Side-chain choices for a minibinder against a bacterial CoA-binding domain-containing protein

The site on this bacterial CoA-binding domain-containing protein posed a mixed chemical problem: aromatic and aliphatic side chains lay among numerous arginines, so a binder had to cover nonpolar surface while accommodating the charges around it.

Target sequence: MSELASESSDTARARSAHRASATGGSRELAKYQDPLEIQRVLNGAKTIAVVGLSNNELRASYFVGYYLKRHGYNVIPVNPRASEILGAKSYPSLLEVPEPVDIVNVFRAPDALPEIARQTVQIGAKALWCQFGVINLEGARIAEDGGVTVVMDRCIKVEHARYVGRMHWLGFNTQRITSVRSGLQ

Starting minibinder, 91 residues: SKEELKKELLKELDDVLKKNIGKPAKIVIKELLKVFEKFGFSDRQFEDYLYFIADDDKIPDPSFIISEKTAKKIYKASKEFLEFLFGEYDN

All structures, and all verdicts on whether a replacement strengthened, weakened or maintained binding, were computed rather than measured. Replaced positions always belong to the binder, and the residues they touched belong to the target.

1. The first variant changed L to M at position 50, in helix 3, where leucine grazed target W169 and I177. It was predicted to be neutral, and the start remained the running best. Methionine rested against W169, apparently adding little.

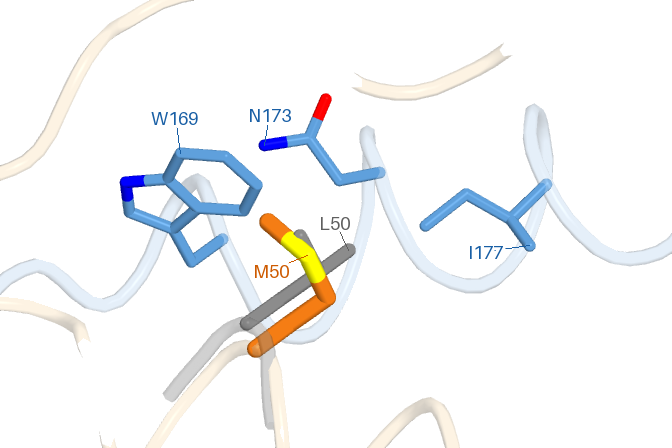
L to M at position 50 near target W169, N173 and I177, with the old side chain gray, the new one orange and target residues blue. These views use one predicted model apiece and draw its polar contacts as dashes; some don't hold up in repeat predictions, and the text doesn't count them.

2. I to L at position 53 came with Y to M at position 89. Binder I53 had no lasting contact, while Y89, in the terminal loop, lay against target F107, R108 and V134 and hydrogen-bonded to the F132 backbone. The pair scored below the running best. Leucine remained uninvolved, methionine only brushed the patch, and the binder shifted. Losing the aromatic ring was the likelier cause.

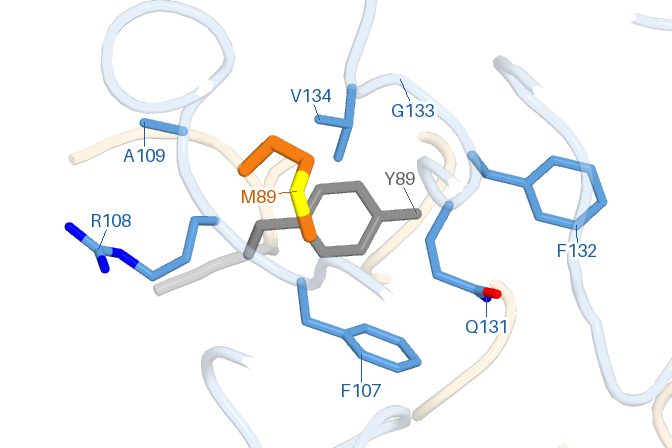
Y to M at position 89, with target F107, R108, F132 and V134.

3. E to Y at position 37 altered a helix 2 residue with no stable target partner. The computed effect was neutral. Tyrosine found no partner either, suggesting a position outside the interface.

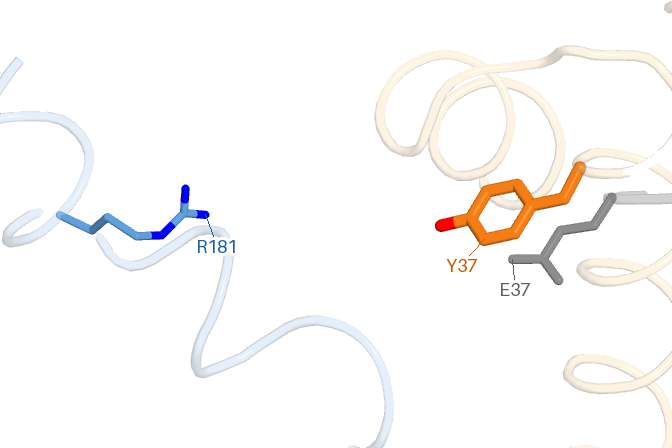
E to Y at position 37, with target R181.

4. I to T at position 59 replaced a loop residue that leaned on target R166 and W169. This variant scored about level with the running best. The binder moved and threonine made no persistent contact, so the isoleucine's packing seemed dispensable.

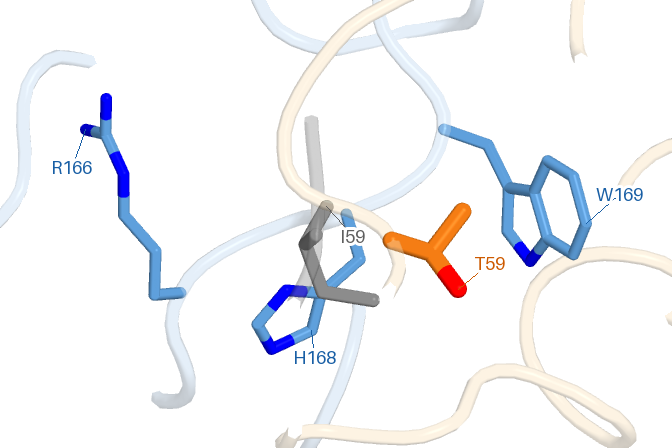
I to T at position 59, with target R166, H168 and W169.

5. E to H at position 47 was paired with E to M at position 88. Binder E47 formed a salt bridge with target R162 and touched I177, while E88 had a backbone hydrogen bond to target R59. By the model, binding was about as likely as before. Only the I177 contact survived at these positions, but new interactions, including a salt bridge from binder E80 to target R59, may have compensated.

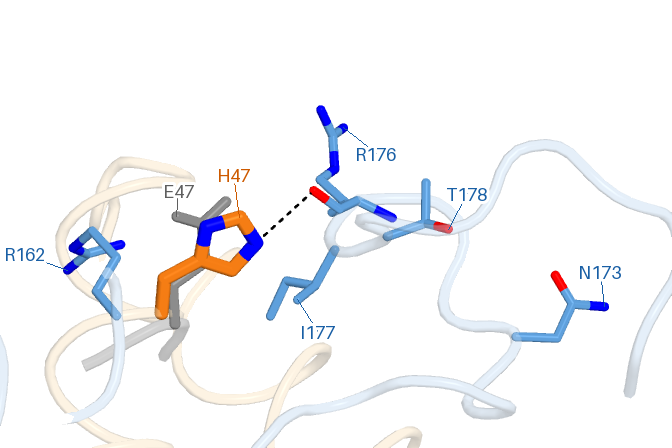
E to H at position 47, with target R162 and I177.

6. D to W at position 48 and Y to Q at position 51 both fell in helix 3. The aspartate touched target F132 and V158 and paired with R162, close to the like-charged E159. The tyrosine covered target V158, A161 and R162. The combination was predicted to be strongly deleterious. No reliable bound arrangement emerged, leaving no contacts to inspect. Added bulk, a lost salt bridge or lost tyrosine packing could each have contributed.

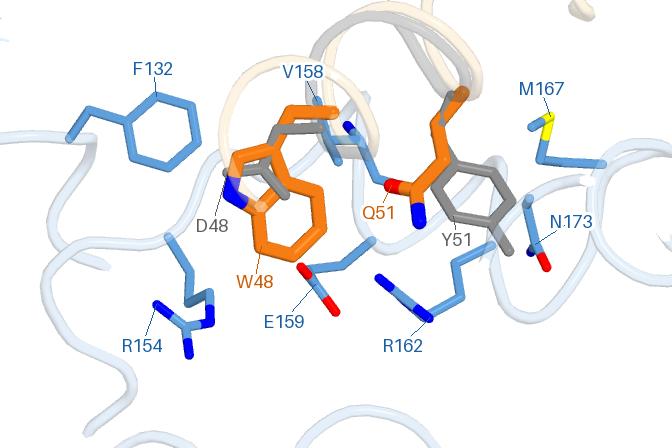
D to W at position 48 and Y to Q at position 51, with target F132, V158, E159 and R162.

7. R to D at position 44 accompanied Y to N at position 51. The arginine paired with target E159 near the positive R154 and R162, and the tyrosine again covered V158, A161 and R162. This variant scored far below the running best, and the binder could not be placed with confidence. Both variants lacking binder Y51 thus fared badly, implicating its ring, although neither isolated it.

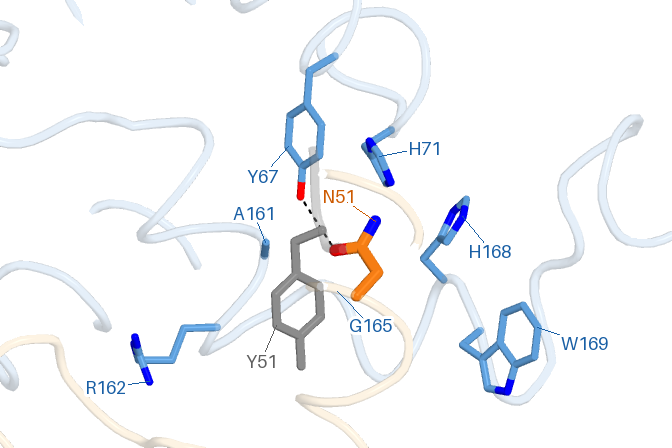
Y to N at position 51, with target Y67, A161, R162 and W169.

8. A to E at position 77, in helix 4, was combined with Y to F at position 89. Alanine had no consistent contact, and tyrosine held its place against target F107, R108, V134 and the F132 backbone. The pair was computed to be favorable and became the running best. In a shifted pose, glutamate touched target F63, while phenylalanine settled against P110 and G133. The tyrosine hydroxyl therefore seemed inessential, but neither replacement could be credited alone.

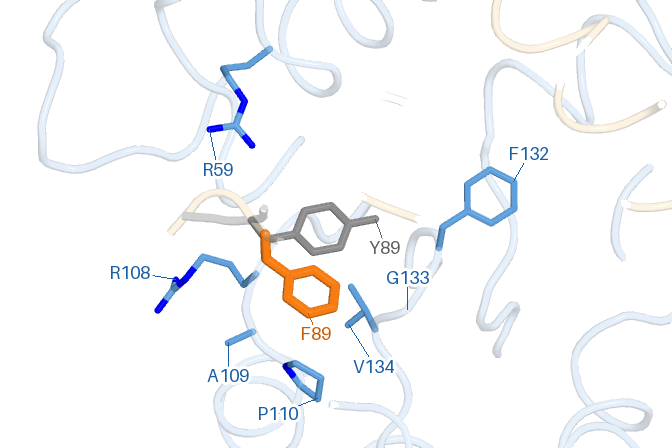
Y to F at position 89, with target R108, P110, G133 and V134.

9. F to Q at position 52 came with E to M at position 80. The helix 3 phenylalanine contacted target A60, F63, C155 and V158, with a backbone hydrogen bond to K157. The helix 4 glutamate touched target F63, formed a salt bridge with R59 and hydrogen-bonded to the A60 backbone. The model rated this variant much less likely to bind. Glutamine kept only the backbone bond, while methionine lay against target L58, A60 and F63. Losing the ring's nonpolar contacts was a plausible cause, though methionine may have contributed.

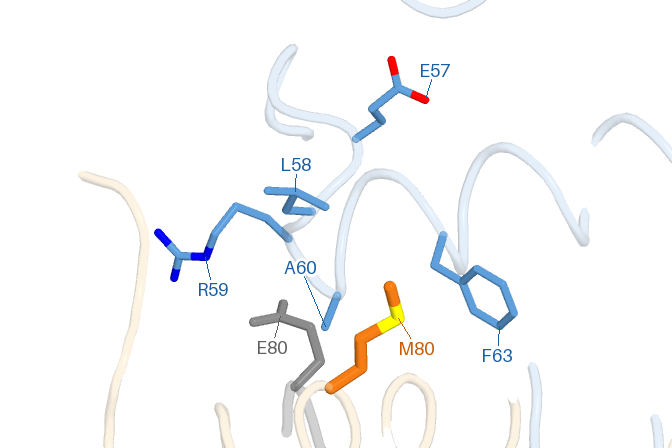
E to M at position 80, with target L58, R59, A60 and F63.

10. E to F at position 80, made alone, replaced the same glutamate beside target R59, A60 and F63. It was predicted to be beneficial and was carried forward. Phenylalanine spread across target L58, R59, A60 and F63, and as the pose adjusted, binder D43 paired with target R181 and binder Q45 hydrogen-bonded to target H18. A broad ring apparently suited this patch better than a charge, even at the cost of a salt bridge.

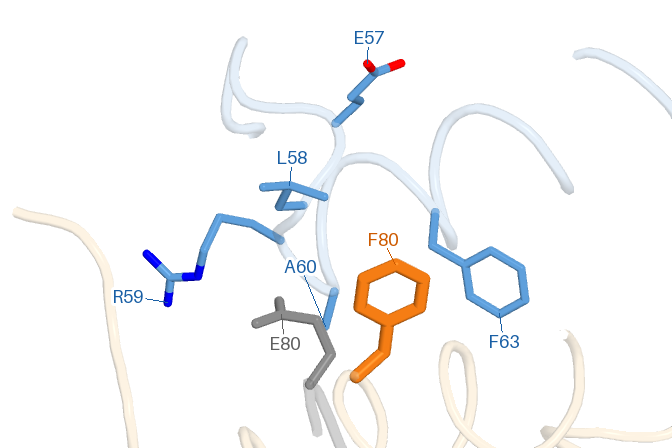
E to F at position 80, with target L58, R59, A60 and F63.

11. F to Q at position 80 was joined by F to Q at position 89. The first ring covered target L58 through A60 and F63, and the second covered R108 through P110, G133 and V134. The result was computed to be highly unfavorable. The glutamines hydrogen-bonded to the target backbone at E57 and F132, respectively, but most packing disappeared. Those bonds probably could not repay the loss of buried nonpolar surface.

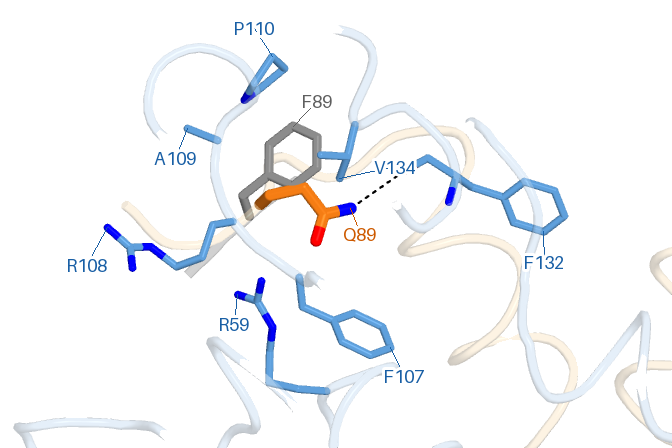
F to Q at position 89, with target R108, P110, F132 and V134.

12. E to R at position 83 and F to Y at position 84 altered neighbors in helix 4. Glutamate paired with target R59 and hydrogen-bonded to the A60 backbone, while phenylalanine touched A60, F107 and F132. The variant scored far below the running best. Arginine bonded to the target L58 backbone but put positive charge beside R59, and tyrosine gained contacts, including a hydrogen bond to Q131. Repulsion was the simpler explanation, although a cost from burying the hydroxyl remained possible.

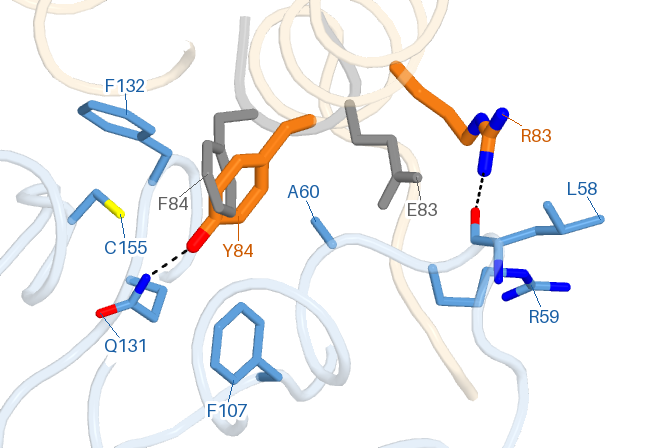
E to R at position 83 and F to Y at position 84, with target L58, R59, Q131 and F132.

13. A to T at position 54, a loop site touching target M167, accompanied F to V at position 84, whose ring met A60, F107 and F132. The prediction was neutral, leaving the running best unchanged. Threonine kept its contact and added a backbone hydrogen bond to target K157, while valine touched F132 and C155. Position 84 apparently did not require a ring, though gains elsewhere could have masked a cost.

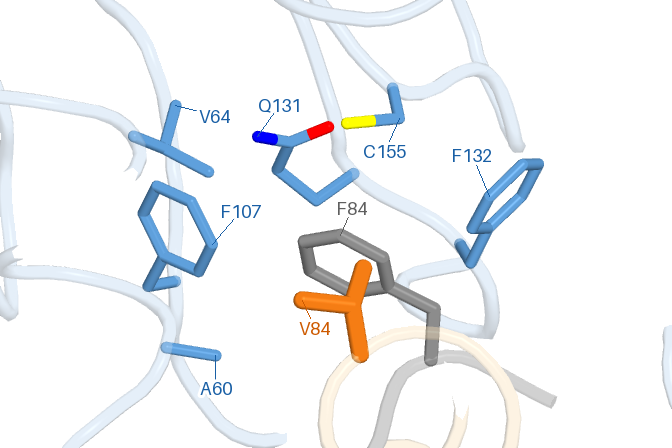
F to V at position 84, with target A60, F107, F132 and C155.

14. F to S at position 84 came with F to Y at position 89. The former ring met target A60, F107 and F132, and the latter R108 through P110, G133 and V134. This variant scored above the running best and succeeded it. Serine only skimmed target A60 and F132, while tyrosine nestled against F107, R108, F132 and V134 and restored the hydrogen bond to the F132 backbone. Binder E88 also regained its backbone bond to target R59. A smaller residue at 84 may have let the terminal loop settle, but the two effects were not separated.

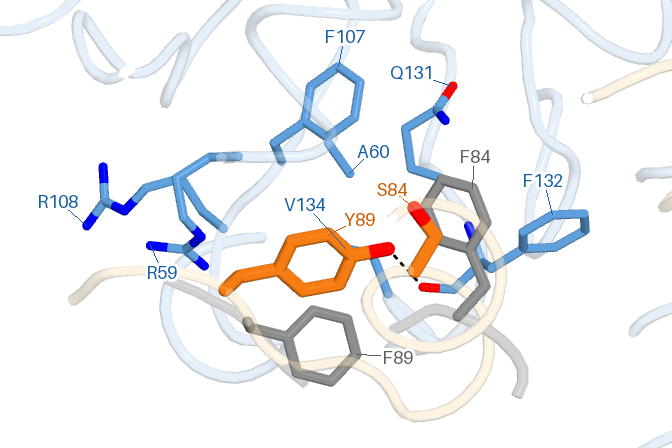
F to S at position 84 and F to Y at position 89, with target A60, F107, R108 and F132.

15. G to Y at position 40 and K to D at position 58 changed two loop residues. Glycine lightly touched target R15 and H18, and lysine grazed R166. By the model, the variant was about equally likely to bind, and it was not kept. Tyrosine leaned on target R15 and aspartate found no regular partner, suggesting that both sites were peripheral.

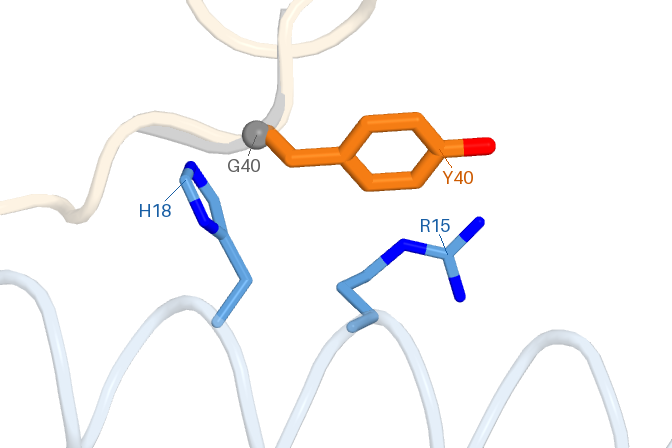
G to Y at position 40, with the old binder laid onto the new pose beside target R15 and H18.

The best design overall was variant 14, which scored far above the start. It carried A to E at position 77, E to F at position 80 and F to S at position 84, with position 89 back at tyrosine.

Final sequence: SKEELKKELLKELDDVLKKNIGKPAKIVIKELLKVFEKFGFSDRQFEDYLYFIADDDKIPDPSFIISEKTAKKIYKESKFFLESLFGEYDN

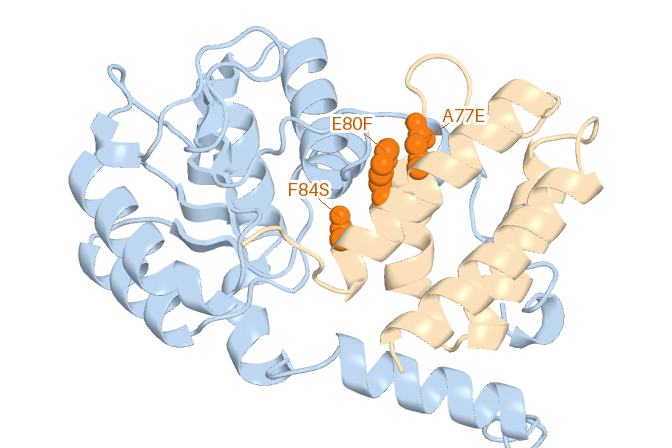
The final complex, with the target pale blue, the binder pale orange and side chains differing from the start as orange spheres.

The predictions favored aromatic side chains at four binder positions: 51 against target V158, A161 and R162; 52 against F63, V64, C155 and V158; 80 across L58 through A60 and F63; and 89, as tyrosine or phenylalanine, near R108 and V134. Only position 80 was tested alone, so the others rested on paired replacements. The best design also kept acidic residues facing target arginines, with binder E47 and D48 at target R162 and binder E83 and D90 at target R59, while position 84 could be small. The predictions argued against combinations that traded the four rings for polar amides, put bulk at position 48 or brought positive charge next to target R59.